# Mutating a minibinder against NrdH-redoxin

The target was bacterial NrdH-redoxin.

Target sequence: MTEVVVYSSNMCGPCEMVKGYLKLNNVNFVEKNVTTDQKGRSELTEQGFDSTPVAMIGDQWISGFDVKEIDAAIALVRQTE

Starting binder: QNSLSKKFLKEKLQEFEDFEKYMSKKSKNKAFVYYHAKIFAKAIISVFKKADSEEEFLEYAEKLKKVYIDILENQ

Computed backbone of the complex, before any changes:
């Protein structure tokens, strides 16, 4: 079972792009909106990120809307299932 | 491969800009259409720089356009 989390914030166009791209690839995810979710914000900052979006796909942390990195992370988790 | 021509990129960006204008005509929130179009244009450029072939670039560009449409339809 592969965990996917998208750390997002309010008024974040790139966050919508990450979520939309994951949906297009049939990837289920939990969204943690760091504007309203203090625990989610702490998780993000503990990993050393200071901006959104960040996608955690398995054990890969991808900052920003980077489709090639997201695809690579998806492929990795799918081949290890 | 980085041998993909700048002309090819320019053609695809123009195609997307034309599509953005089409969507803008239909939208009551033109600023929303424009804002997201700029993000997708940057994503298209990013994919062009990283793509290994014309086919790979075209696949990503089409996926990006589908995501753009979905975002605009669900606003």

All structures and outcomes here came from computation, so each verdict reflects a predicted interface and not a measured affinity.

Mutant 1. The starting binder, as the first parent, received glutamine in place of Lys63 and phenylalanine in place of Leu64, both in helix 3. Lys63 had rested against the target's Tyr21 and Leu24, and Leu64 against its Phe65. The predicted effect was strongly negative. No reliable pose emerged, and neither mutation could be blamed individually.

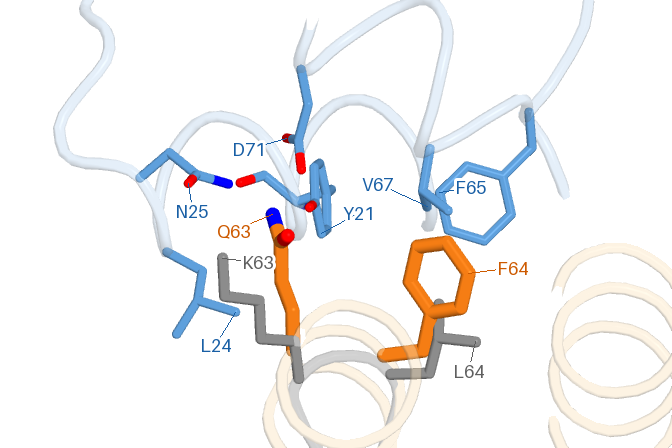
Gln63 and Phe64 overlaid on the parent's pose near target Tyr21, Leu24 and Phe65, with old side chains gray, new ones orange and target residues blue. In every panel, a dashed line is a polar contact in that particular model; the discussion ignores those that don't recur across predictions.

Mutant 2. Phenylalanine went in place of Tyr35 in helix 2, and proline in place of the loop residue Asp52. Tyr35 had touched target Gly13 and hydrogen-bonded to its backbone, while Asp52 had grazed target Lys68. The modelled interface deteriorated sharply, leaving no trustworthy pose. Losing the hydroxyl or stiffening the loop could have been responsible.

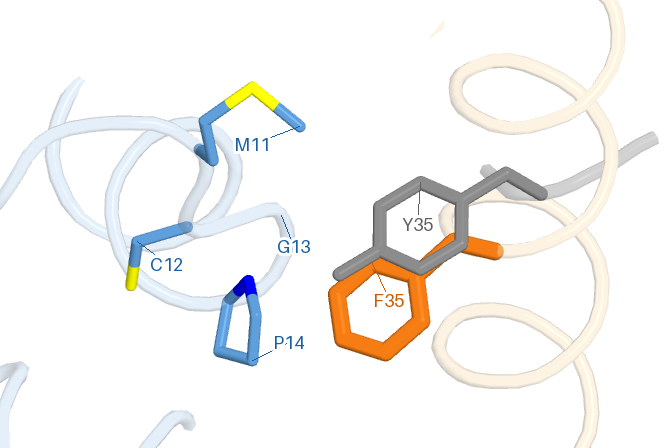
Phenylalanine in place of Tyr35, near target Gly13 and Pro14.

Mutant 3. This had leucine in place of Ala51, a loop residue brushing target Lys68, and glutamine in place of Glu56, which formed a salt bridge to that lysine from helix 3. The pair was expected to hurt. Leu51 leaned on Lys68, but Gln56 had no stable partner, and binder Tyr60 lost contact with target Val67 and Lys68. The added packing apparently did not cover those losses.

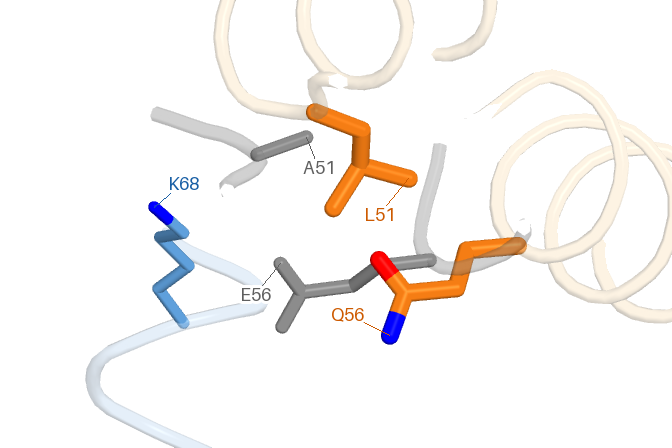
The Leu51 and Gln56 mutations, with target Lys68.

Mutant 4. Arginine in place of His36, a helix 2 residue without lasting target contact, came with tyrosine in place of Leu64, which touched target Phe65. The predicted effect was negative. Arg36 formed a salt bridge with target Glu16 and touched Met17, while Tyr64 met target Phe65 and Val67, hydrogen-bonding to the latter's backbone. However, binder Tyr35 lost its packing against target Gly13, as did Lys63 and Lys66 against target Leu24. The larger side chains may have shifted the fit.

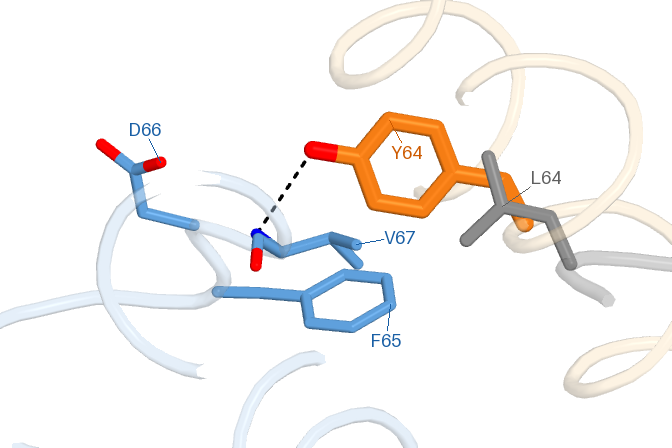
Tyrosine in place of Leu64, near target Phe65 and Val67.

Mutant 5. Serine went in place of Asp52, which skimmed target Lys68, and tryptophan in place of Glu56, that lysine's salt-bridge partner. The modelled interface deteriorated greatly, and the binder could not be placed reliably. An uncharged ring may have substituted poorly for the acid, although serine could have contributed.

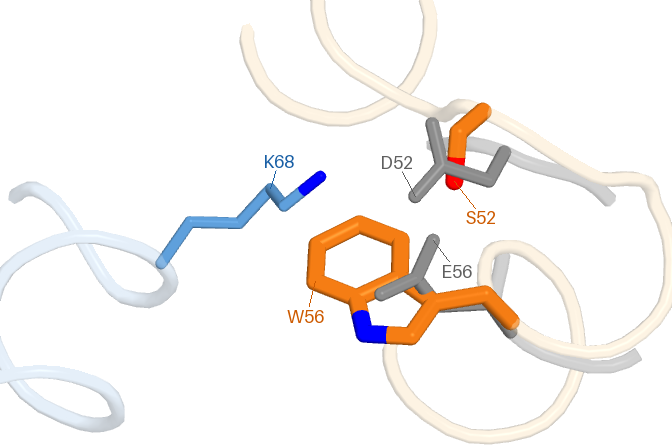
Ser52 and Trp56 overlaid on the parent's pose, with target Lys68.

Mutant 6. Helix 2 received proline in place of Ala43, which sat against target Phe65, and alanine in place of Val47, which grazed target Val67. The pair was expected to hurt badly. No dependable pose remained. Proline probably disrupted the helix, but its effect was not isolated.

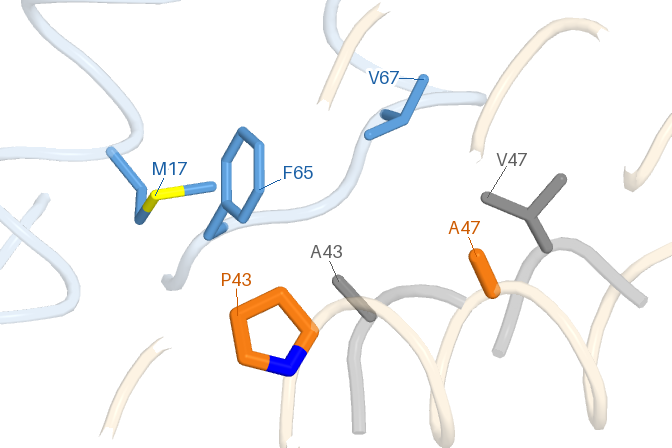
The Pro43 and Ala47 mutations, near target Met17, Phe65 and Val67.

Mutant 7. The sole mutation was serine in place of Glu56, which paired with target Lys68. The predicted effect was negative. Ser56 made no consistent target contact, probably being too short to reach the lysine and lacking a charge to attract it.

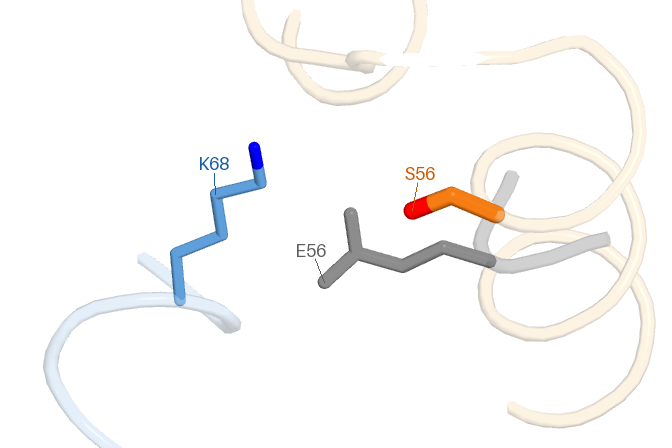
Serine in place of Glu56, with target Lys68.

Mutant 8. Leucine in place of Glu56, the partner of target Lys68, accompanied aspartate in place of Lys63, which lay against target Tyr21 and Leu24. The modelled interface deteriorated severely, with no convincing pose. Lost charge pairing, lost packing or both might have explained it.

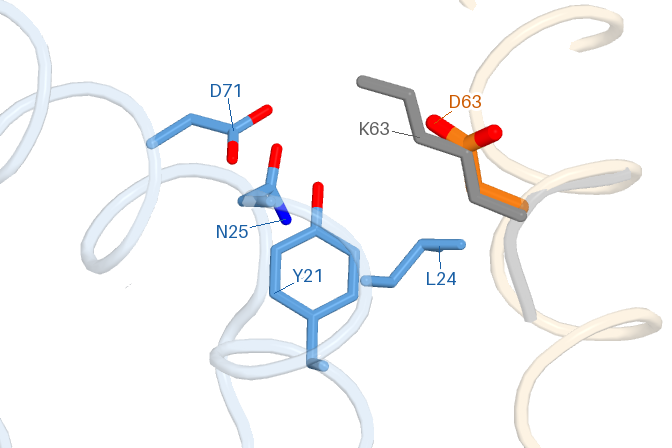
Aspartate in place of Lys63, overlaid on the parent's pose near target Tyr21, Leu24 and Asp71.

Mutant 9. Phenylalanine went in place of Glu56, the acid paired with target Lys68. This was expected to hurt. The ring settled against Lys68, but binder Tyr60 lost its own contact there. Packing alone apparently could not stand in for the negative charge.

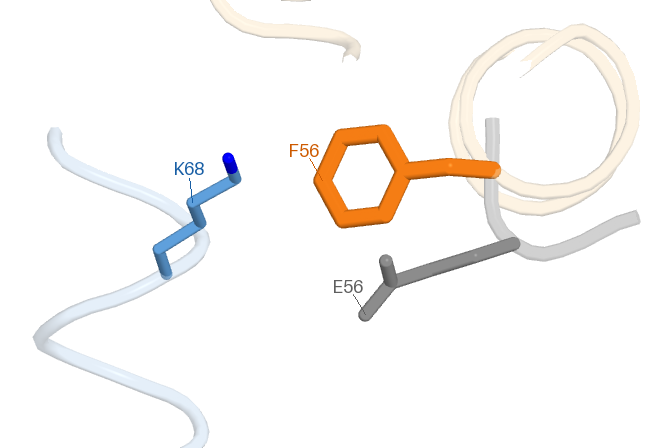
Phenylalanine in place of Glu56, with target Lys68.

Mutant 10. This carried tyrosine in place of His36, which had no regular target partner. The modelled interface improved, and the mutant became the parent. Tyr36 touched target Gly13, Glu16 and Met17, so its larger ring probably covered surface that histidine had left unused.

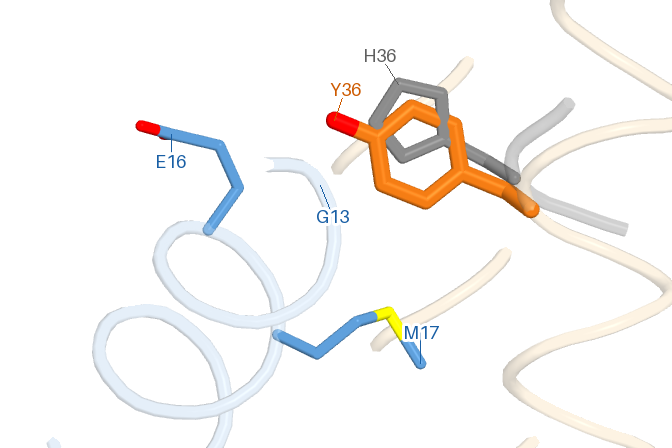
Tyrosine in place of His36, near target Gly13, Glu16 and Met17.

Mutant 11. Aspartate went in place of Lys50 in helix 2, which had a salt bridge to target Asp66, plus packing and a backbone hydrogen bond with target Lys68. The predicted effect was roughly neutral, and the parent stayed. Asp50 kept both Lys68 contacts, suggesting that the lost bridge was dispensable or compensated.

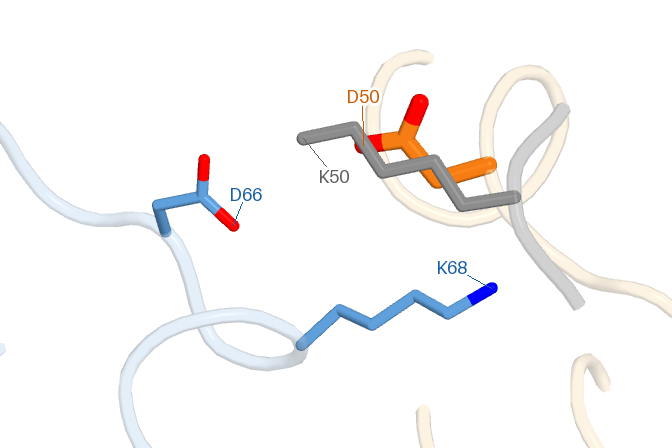
Aspartate in place of Lys50, near target Asp66 and Lys68.

Mutant 12. Leucine in place of Glu56, the salt-bridge partner of target Lys68, now appeared alone. The predicted effect was strongly negative, with no credible pose. Leucine's inability to pair with the charge probably mattered, though the contacts did not explain the severity.

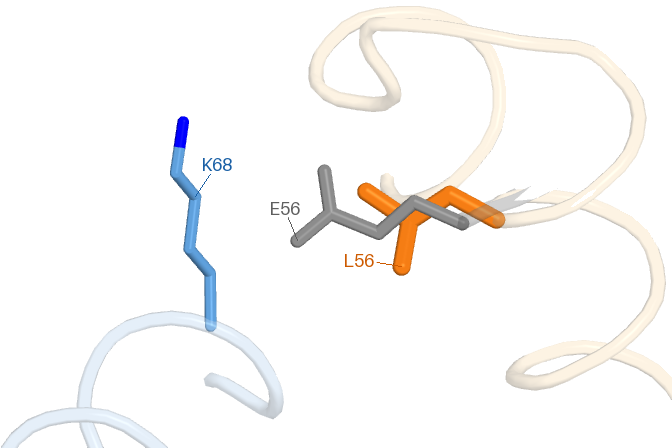
Leucine in place of Glu56, with target Lys68.

Mutant 13. The loop received aspartate in place of Ala51, which lightly touched target Lys68. The modelled interface held about level, and the mutation was not kept. Asp51 found no stable partner, and Lys68 lost its hydrogen bond with binder Lys50 and its bridge to Glu56. That bridge alone therefore seemed insufficient to explain the preference for glutamate at position 56.

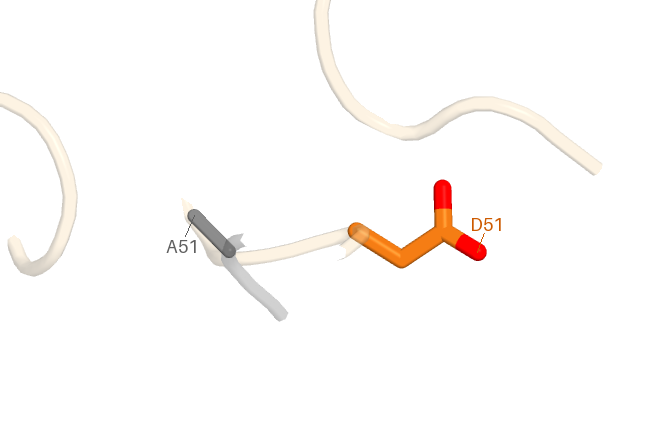
Aspartate in place of Ala51, with the parent overlaid on the mutant's pose.

Mutant 14. Glutamate went in place of Lys63, which contacted target Tyr21 and Leu24. The mutation was expected to hurt greatly, and the pose became uncertain. Repulsion from nearby target Asp71 was one possible cause, and loss of lysine's long hydrocarbon stem another.

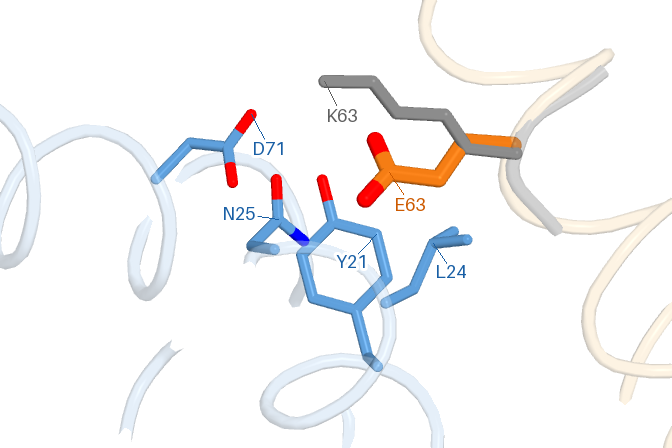
Glutamate in place of Lys63, overlaid on the parent's pose near target Tyr21, Leu24 and Asp71.

Mutant 15. Arginine in place of Lys38, which had no persistent target contact from helix 2, came with isoleucine in place of Lys66, which met target Leu24 from helix 3. The predicted effect was positive, and both were carried forward. Arg38 still had no partner and Ile66 only grazed Leu24, so the contacts did not explain the gain.

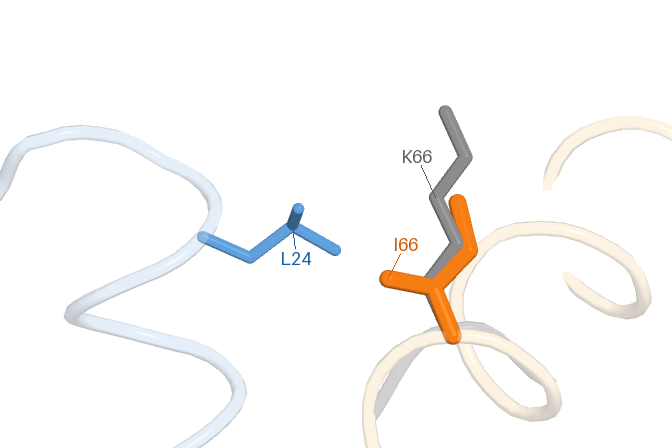
Isoleucine in place of Lys66, with target Leu24.

Mutant 16. Helix 2 received leucine in place of Ile39, which lay against target Gly13, Pro14 and Met17. The modelled interface improved greatly, making this the parent. Leu39 touched the same residues, while binder Val67 lost contact with target Met17. The contacts did not account for the gain, but leucine's different branching may have fitted better or favored the helix.

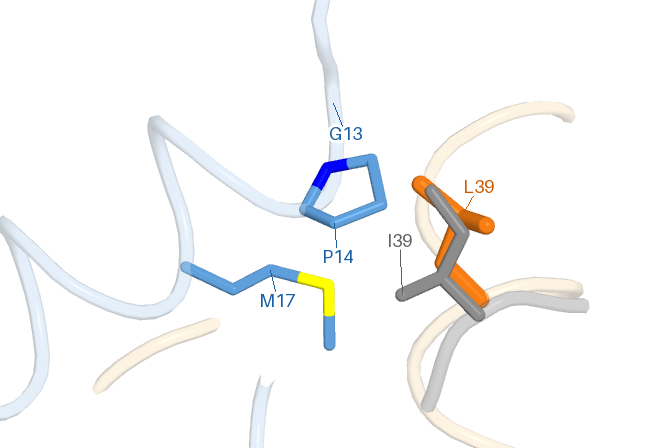
Leucine in place of Ile39, near target Gly13, Pro14 and Met17.

Mutant 17. Glutamate went in place of Ser46, unengaged in helix 2, and arginine in place of Tyr60 in helix 3, which touched target Val67, Lys68 and Asp71, hydrogen-bonding to the last. The prediction changed little, so the parent stayed. Glu46 remained unengaged, while Arg60 kept the tyrosine's neighbors and formed a salt bridge with Asp71. Binder Val47, Lys50 and Lys63 gained contacts with target Val67, Lys68 and Asn25, respectively, while binder Glu56 lost its bridge. Gains and losses perhaps cancelled.

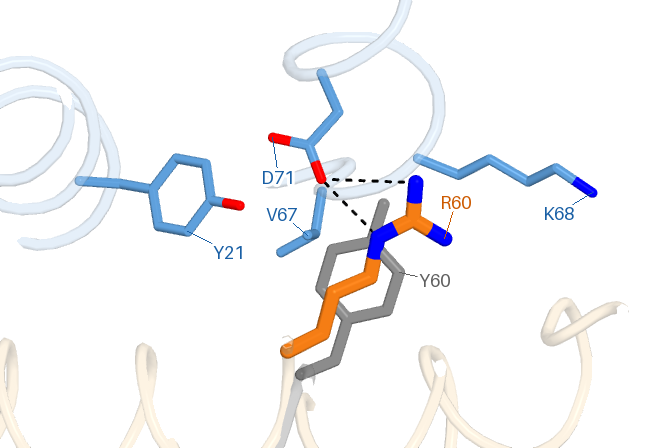
Arginine in place of Tyr60, near target Val67, Lys68 and Asp71.

The best design was mutant 16, carrying Tyr36, Arg38, Leu39 and Ile66. Its confidently modelled interface was greatly improved over the start.

Final binder: QNSLSKKFLKEKLQEFEDFEKYMSKKSKNKAFVYYYARLFAKAIISVFKKADSEEEFLEYAEKLKIVYIDILENQ

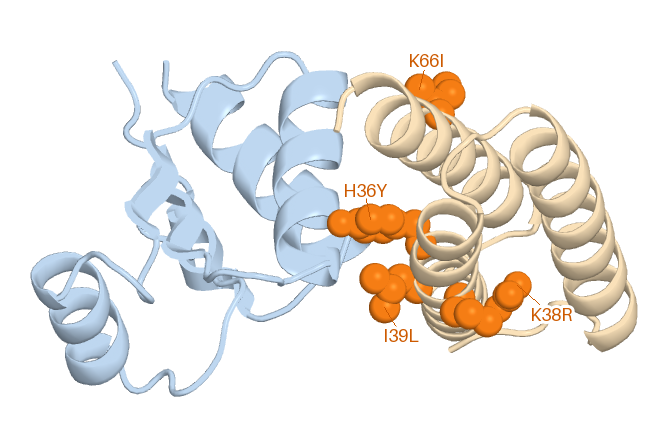
The final complex, with the target pale blue, the binder pale orange and mutated side chains as orange spheres.

On binder helix 2, the predictions favor nonpolar Leu39 and aromatic Tyr36 over the target's Gly13, Pro14, Glu16 and Met17 patch, alongside hydrogen-bonding Tyr35 and the ring of Phe40. They favor keeping small Ala43 and nonpolar Leu64 against target Phe65, although these were changed only in paired mutations. Long, positive Lys63 suits target Tyr21 and Leu24, while acidic Glu56 suits target Lys68, which also paired with binder Asp52 in the final model. Binder positions 50 and 60 appear more tolerant. The predictions argue against uncharged residues at 56, acids at 63 and probably proline within helix 2.